# Tuning an antibody Fv against a BrnT family toxin

The target was a BrnT family toxin from Desulfovibrionaceae: MRFEFDTNKSHANRTKHGIDFIEIQALWDDPDLLVIPAKTEDEPRFLAIGRIAGKHWSVVITFRGQAVRIISARRSRKNEVLLYEG

The starting Fv, with heavy (HC) and light (LC) chains each numbered sequentially: VH: QVQLVESGGGVVQPGRSLRLSCAASGFTLSNKAMHWVRQAPGKGLEWVAVMKGSGGIIDYVDSVKGRFTISRDNSKNTLYLQMNRLRAEDTAVYYCARIHGNSDLGVPIPIYNGFNVWGQGTTVTVSS VL: DIQMTQSPSSLSASVGDRVTITCRASQGIGYNLGWYQQKPGKAPKRLIYAAALLSSGVPSRFSGSGSGTEFTLTISSVQPEDFVTYYCLQGYSLPYTFGGGTKVEIK

Co-folded model of the target and the binder:
């Protein structure tokens, strides 16, 4: 699966949230990755919720053909962890 | 380890009843969207029924409405399909399947995640 | 109900060939399309979800694309273990409906 992203946004995301858009790609190794719609005005966006090394991360994505565009990544909020874990 | 195991299949005559069980392990089924899917011999897959959420929201494919009842026993972590007035066209392998996510907390429909866990299936044969 | 028209119903290929399977929905379903592989006597296995996301552990030769009404599963270089049956599934609205299936056979 191919990913794309803005390099400047990836660096900013690492500064703000402690992960860049290369590192977050490991989320797609999670067999229980949960994808839900995200609110948007423009193109459709989705929230992917999963685990990397026991920590929960939430990633905003959109689709570009066969590629997944990563828009932002952060630690999951409590309600997102509840959606994922139950 | 997440697992689903179906049981209760067999050979029955038309008009008879059968109850299928789906035992879940490695997760709590009561707040998940749990489904039955069947496959007639040599044919494709057909969605049959869903039960989702702790409130037990239920739906069925039209061909089984009024004859099949989906239910669960949360204390046994087990899903059931009661099949009454069985017909020859109900002959199939019956699978239970799970969609990931807590369905009480607004995992939306439409569902992007599909069926990520399946049981191995139990065979129902309806013949005279 | 949403009808899923899957084509072809069967195809023959040699190891290494590029294989393309299509599903057409009778109405727009956004990205609510999954692809499933089924080996004889086994339960289906999810390959692709959300039209284009590859399930964990699925080889990168599998890819999905499309949105709305037209969707494609592609196997870039078919391997001996891929000569099995494939189904699409719409998850947009109940009742969920599968395509009719595509049996991929060795030439």
């Amino acid at each position: 699966m191919r990913f794309e992203f803005d390099t400047n946004k990836s660096h900013a995301n690492r500064t703000k949230h402690g992960i860049d858009f290369i590192e977050i790609q490991a989320l797609w190794d999670d067999p229980d990755l949960l994808v839900i719609p995200a609110k948007t005005e423009d193109e459709p966006r989705f929230l992917a919720i999963g685990r990397i090394a026991g920590k929960h991360w939430s990633v905003v994505i959109t689709f570009r053909g066969q590629a997944v565009r990563i828009i932002s990544a952060r630690r999951s909020r409590k309600n997102e962890v509840l959606l994922y874990e139950g | 380890q997440v697992q689903l195991v179906e049981s209760g299949g067999g050979v029955v005559q038309p008009g008879r009843s059968l109850r299928l069980s789906c035992a879940a392990s490695g997760f709590t089924l009561s707040n998940k969207a749990m489904h039955w899917v069947r496959q007639a011999p040599g044919k494709g897959l057909e969605w049959v029924a869903v039960m989702k959420g702790s409130g037990g929201i239920i739906d069925y494919v039209d061909s089984v409405k009024g004859r099949f009842t989906i239910s669960r026993d949360n204390s046994k972590n087990t899903l059931y399909l009661q099949m009454n007035r069985l017909r020859a066209e109900d002959t199939a392998v019956y699978y239970c399947a799970r969609i990931h996510g807590n369905s009480d907390l607004g995992v939306p429909i439409p569902i992007y995640n599909g069926f990520n866990v399946w049981g191995q299936g139990t065979t129902v044969t309806v013949s005279s | 109900d949403i009808q899923m028209t899957q084509s072809p119903s069967s195809l023959s290929a040699s190891v290494g060939d590029r294989v393309t399977i299509t599903c057409r929905a009778s109405q727009g379903i956004g990205y609510n399309l999954g692809w499933y592989q089924q080996k004889p006597g086994k339960a289906p296995k999810r390959l692709i979800y959300a039209a284009a996301l590859l399930s964990s552990g699925v080889p990168s030769r599998f890819s999905g694309s499309g949105s709305g009404t037209e969707f494609t599963l592609t196997i870039s270089s078919v391997q001996p273990e891929d000569f099995v049956t494939y189904y699409c599934l719409q998850g947009y609205s109940l009742p969920y409906t599968f395509g009719g299936g595509t049996k991929v056979e060795i030439k």

All structures and effects here were computed by modelling and comparing complexes, and none was measured.

## Step 1: HC N113A

In silico, HC N113A sharply lowered affinity for the target. In CDR-H3, N113 had rested against target L34 and hydrogen-bonded to the backbone of target V35. With alanine, which has no amide to offer that strand, the complex could not be placed reliably. The starting design remained the reference, the best design so far.

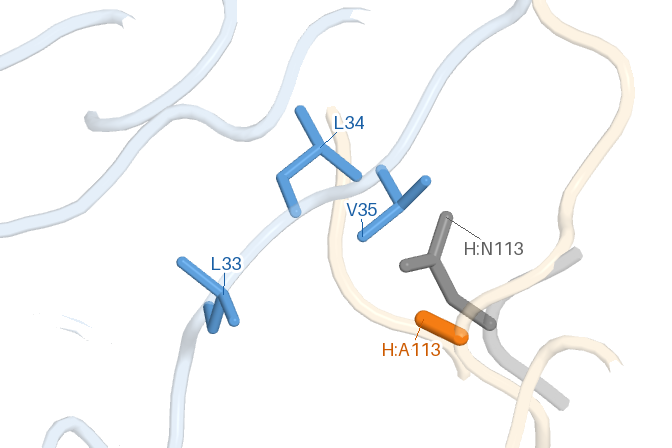
HC N113A beside target L33, L34 and V35, with the old side chain gray, the new one orange and target residues blue. Only one of the repeated predictions is pictured each time, with dashes for its possible hydrogen bonds; the description keeps to bonds found in a majority of the models.

## Step 2: HC P110Q

HC P110Q seemed to help predicted binding and entered the reference. Neither residue at this CDR-H3 position touched the target consistently, so contacts did not explain the gain. Removing proline's backbone constraint may have let the loop settle better.

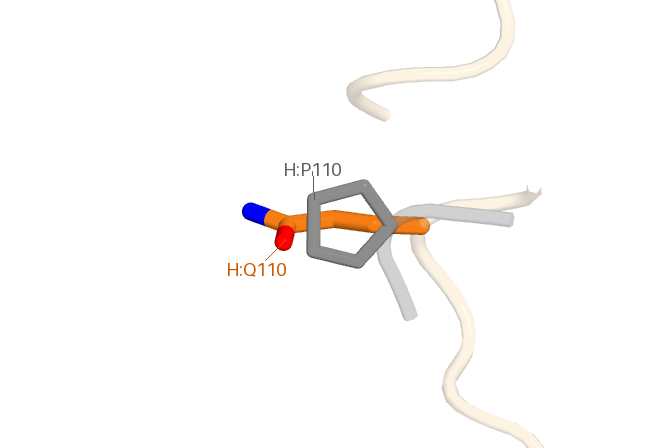
HC P110Q, with no target residue near enough to draw.

## Step 3: HC Y112W

Per the model, HC Y112W probably impaired recognition of the target, and it was dropped. The CDR-H3 tyrosine had lain against target V35, P37 and F46, a hydrophobic patch on the strands. Tryptophan made no lasting contact, suggesting that its larger ring system did not fit there.

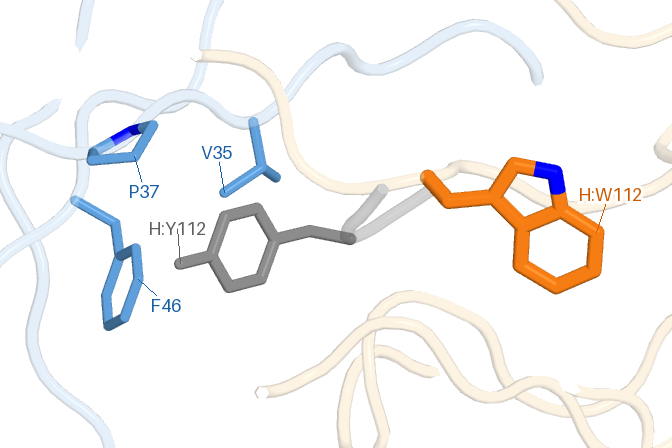
HC Y112W with target V35, P37 and F46.

## Step 4: LC Y31I

With LC Y31I, the complex was predicted to form about as readily, so the reference kept tyrosine. In CDR-L1, Y31 had touched target P44, F46 and F63, and isoleucine retained the phenylalanine contacts. Elsewhere, HC N31 gained a hydrogen bond to the backbone of target G86, while LC L53 lost touch with target I61. An aliphatic side chain apparently served as well as a ring.

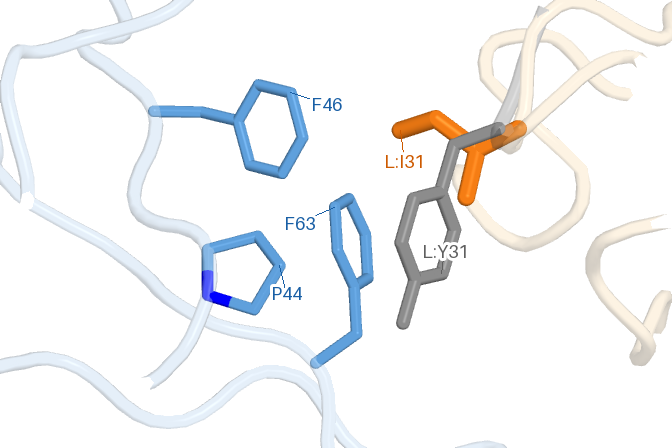
LC Y31I with target P44, F46 and F63.

## Step 5: HC L105Y/Y112W and LC Y31H

In silico, HC L105Y/Y112W with LC Y31H greatly reduced affinity and was discarded. In CDR-H3, Y105 met target L82 and L83 as leucine had, but W112 again lost target V35, P37 and F46. LC H31 kept target F46 and F63 without reaching P44. The tryptophan probably explained part of the loss, given step 3, but the other substitutions could not be judged separately.

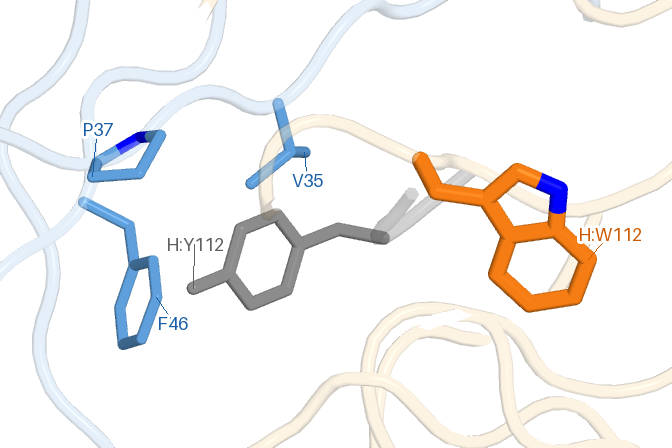
HC Y112W in the combined variant, with target V35, P37 and F46.

## Step 6: HC N113Q and LC L54F/S56I

HC N113Q with LC L54F/S56I seemed to hurt modelled binding badly and was not kept. HC N113 had hydrogen-bonded to the backbone of target L33 and V35. In CDR-L2, L54 had touched target M1, while S56 had bonded to the backbone of target D29 and lain against P31.

The variant gave no dependable binding arrangement. Glutamine may have held its amide too far out, and isoleucine lacks serine's hydroxyl, but the step isolated neither effect.

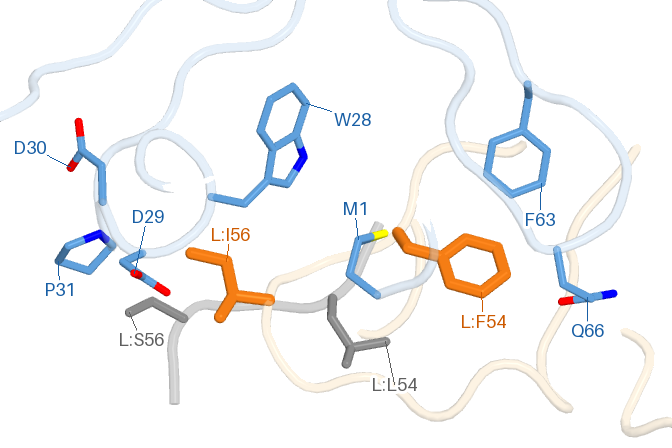
LC S56I and L54F near target M1, D29, P31 and F63.

## Step 7: HC R98S and LC L53K/S56A

Per the model, HC R98S with LC L53K/S56A probably impaired recognition severely, and the reference stood. R98 in CDR-H3 had formed a salt bridge with target D32, and L53 in CDR-L2 had nestled among target M1, V35, I61, F63 and V68.

No reliable complex emerged. Losing the salt bridge, putting a charge into a hydrophobic patch and removing the LC S56 hydroxyl were all plausible causes.

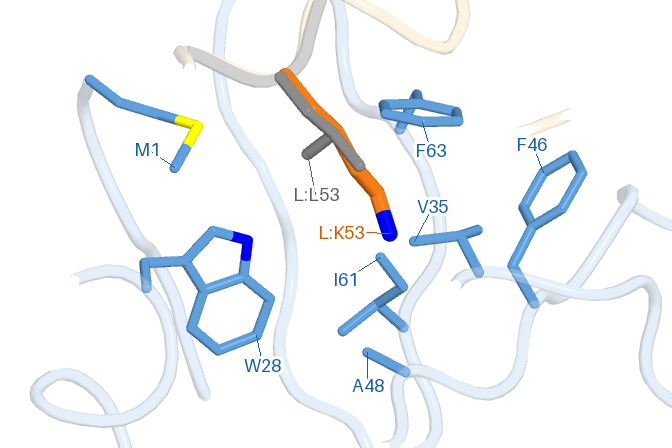
LC L53K laid onto the earlier design's pose, near target M1, V35, I61 and F63.

## Step 8: HC V107K

With HC V107K, the complex was expected to form less readily, so valine stayed. This CDR-H3 residue had touched target L83, whereas lysine found no stable partner. HC Y112 also lost target V35, and HC N116 lost its hydrogen bond to target D32. A long, charged side chain facing a leucine may have shifted the whole loop.

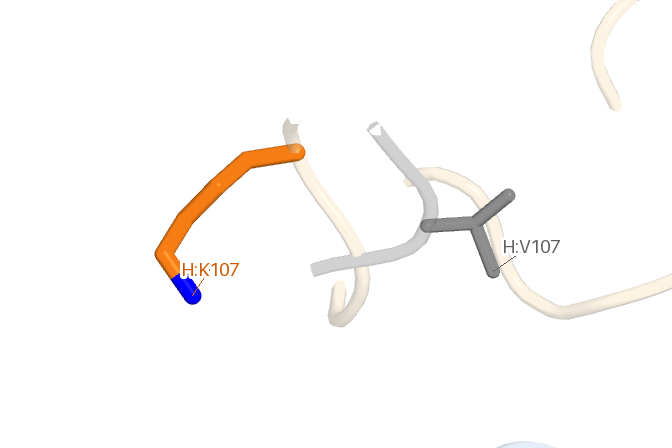
HC V107K with the old binder laid onto the new pose and no target residue close enough to draw.

## Step 9: HC N31R

In silico, HC N31R left affinity essentially unchanged and was not adopted. Asparagine and arginine both only grazed target G86, so this CDR-H1 position was probably too peripheral for the added length and charge to matter.

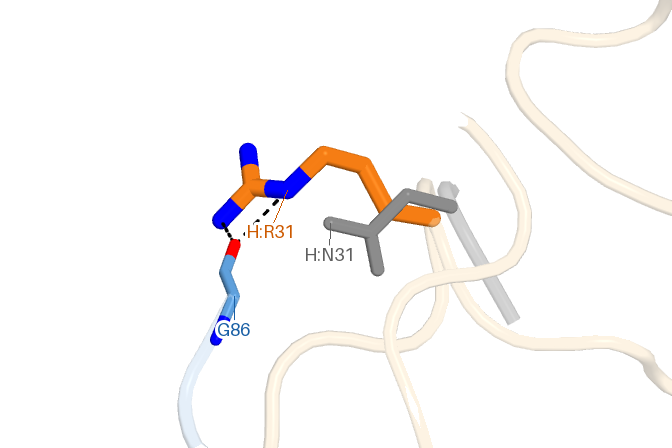
HC N31R near target G86.

## Step 10: HC H100I

HC H100I appeared to weaken predicted binding, and histidine was retained. From CDR-H3, H100 had leaned on target D32 and Y84 and hydrogen-bonded to their backbones. Isoleucine touched target D32 and L34, but hydrophobic contact apparently could not replace the bonds made by the imidazole ring.

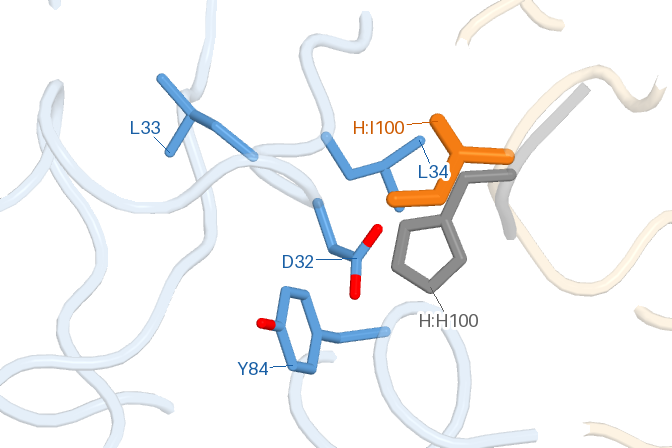
HC H100I with target D32, L33, L34 and Y84.

## Step 11: HC N113F

Per the model, HC N113F probably damaged recognition heavily, and it was rejected. Phenylalanine could not reproduce asparagine's hydrogen bonds to the backbone of target L33 and V35, and no trustworthy pose was found. With the alanine and the glutamine-containing variants, this suggested a need for a polar group at just the right reach.

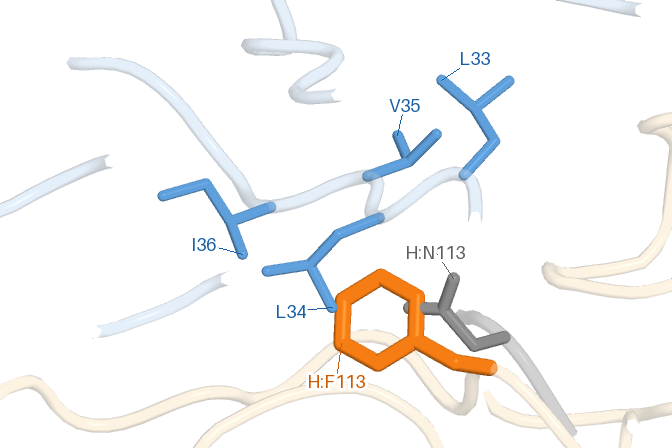
HC N113F with target L33, L34, V35 and I36.

## Step 12: HC I111F and LC A52P/Y92R

With HC I111F and LC A52P/Y92R, the complex was predicted to form more readily, and all three entered the reference. In CDR-L2, P52 touched target F63 as alanine had. HC 111 in CDR-H3 and LC 92 in CDR-L3 made no consistent contact before or after. Proline may have stiffened its loop, but the contacts neither explained the gain nor singled out a substitution.

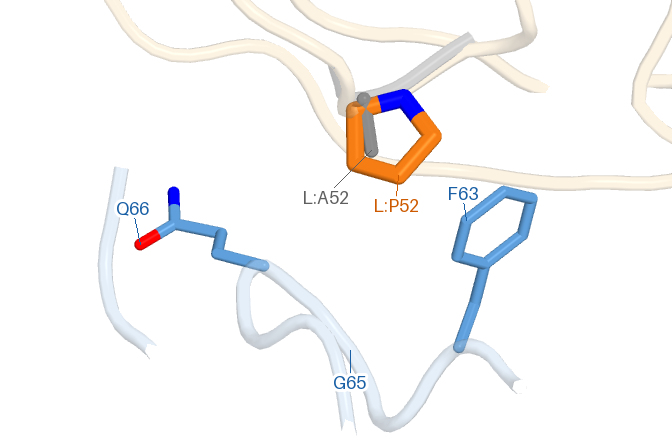
LC A52P with target F63, G65 and Q66.

## Step 13: HC I58T/L105V and LC G30D

In silico, HC I58T/L105V with LC G30D raised affinity, giving a new reference. HC V105 kept leucine's contacts with target L82 and L83, while HC 58 in CDR-H2 and LC 30 in CDR-L1 still had no steady partner.

HC N102 gained a hydrogen bond to the backbone of target L82, and HC F111 now reached target L83. The smaller valine may have let CDR-H3 sit closer to this helix, though it was not tested alone.

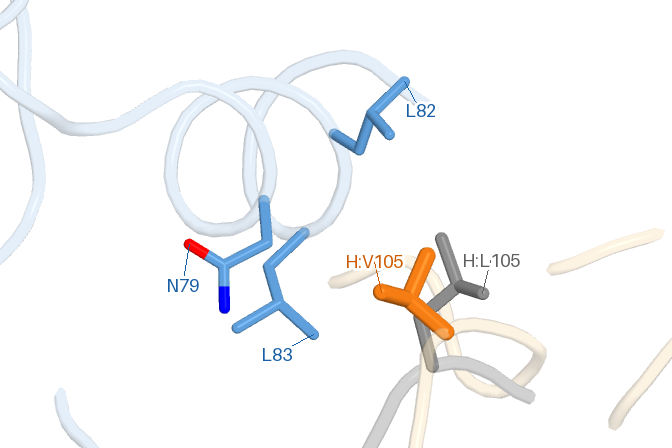
HC L105V with target N79, L82 and L83.

## Step 14: HC P108D

HC P108D seemed to benefit modelled binding and was carried forward. This CDR-H3 proline had touched target I36 and P37 in the starting design but no longer did so steadily, and aspartate added no contact. The gain may have been indirect, through loop shape or a better-solvated surface.

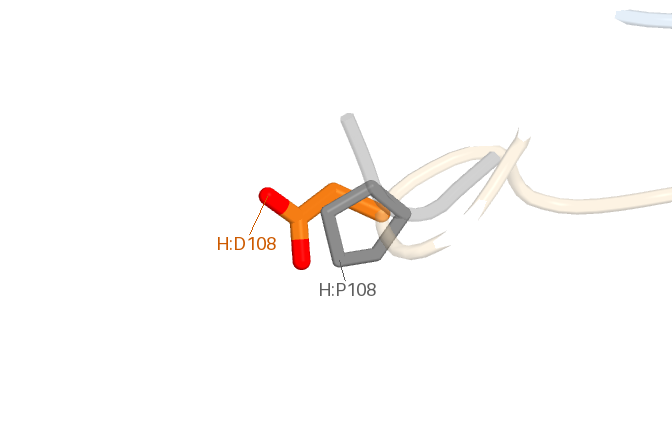
HC P108D, with no target residue within drawing range.

## Step 15: LC S56I

Per the model, LC S56I probably impaired recognition, so serine stayed. Isoleucine still touched target D29 and P31 but could not hydrogen-bond to the D29 backbone. HC H100 gained contact with target L34, while HC N116 lost its bond to target D32. The hydroxyl seemed to matter, although this loss was milder than that of the combination in step 6.

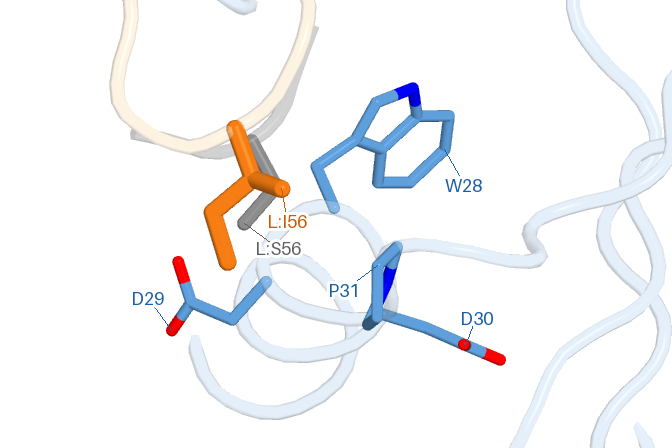
LC S56I with target W28, D29, D30 and P31.

## The resulting design and what the target favors

The best design came from step 14, carrying HC I58T/L105V/P108D/P110Q/I111F and LC G30D/A52P/Y92R. It was predicted to bind far better than the start, with a confidently modelled interface.

Its sequence: VH: QVQLVESGGGVVQPGRSLRLSCAASGFTLSNKAMHWVRQAPGKGLEWVAVMKGSGGITDYVDSVKGRFTISRDNSKNTLYLQMNRLRAEDTAVYYCARIHGNSDVGVDIQFYNGFNVWGQGTTVTVSS VL: DIQMTQSPSSLSASVGDRVTITCRASQGIDYNLGWYQQKPGKAPKRLIYAAPLLSSGVPSRFSGSGSGTEFTLTISSVQPEDFVTYYCLQGRSLPYTFGGGTKVEIK

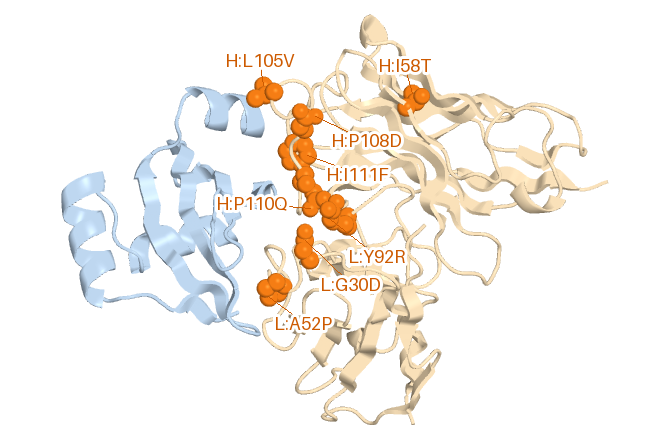
The final complex, with the target pale blue, the binder pale orange and side chains changed from the start as orange spheres.

The predictions favored well-placed polar side chains facing the target's backbone: asparagine at HC 113 for target V35, histidine at HC 100 for target D32 and Y84, and serine at LC 56 for target D29. HC R98 and N116 engaged target D32, and HC N102 bonded to the backbone of target L82 and L83, though none of these was tested alone.

Hydrophobic surfaces called for a close fit. Tyrosine at HC 112 suited target V35, P37 and F46, while LC 31 accepted tyrosine or isoleucine against target F46 and F63. LC L53 covered target M1 and F63, and HC V105, I109 and F111 gathered around target L83.

The predictions argued against replacing HC N113, putting isoleucine at HC 100 or LC 56, enlarging HC 112 to tryptophan, or placing lysine at HC 107. They favored keeping that core and varying the loop around it, where the only individually demonstrated gains came from replacing the non-contacting prolines at HC 108 and 110 with polar residues.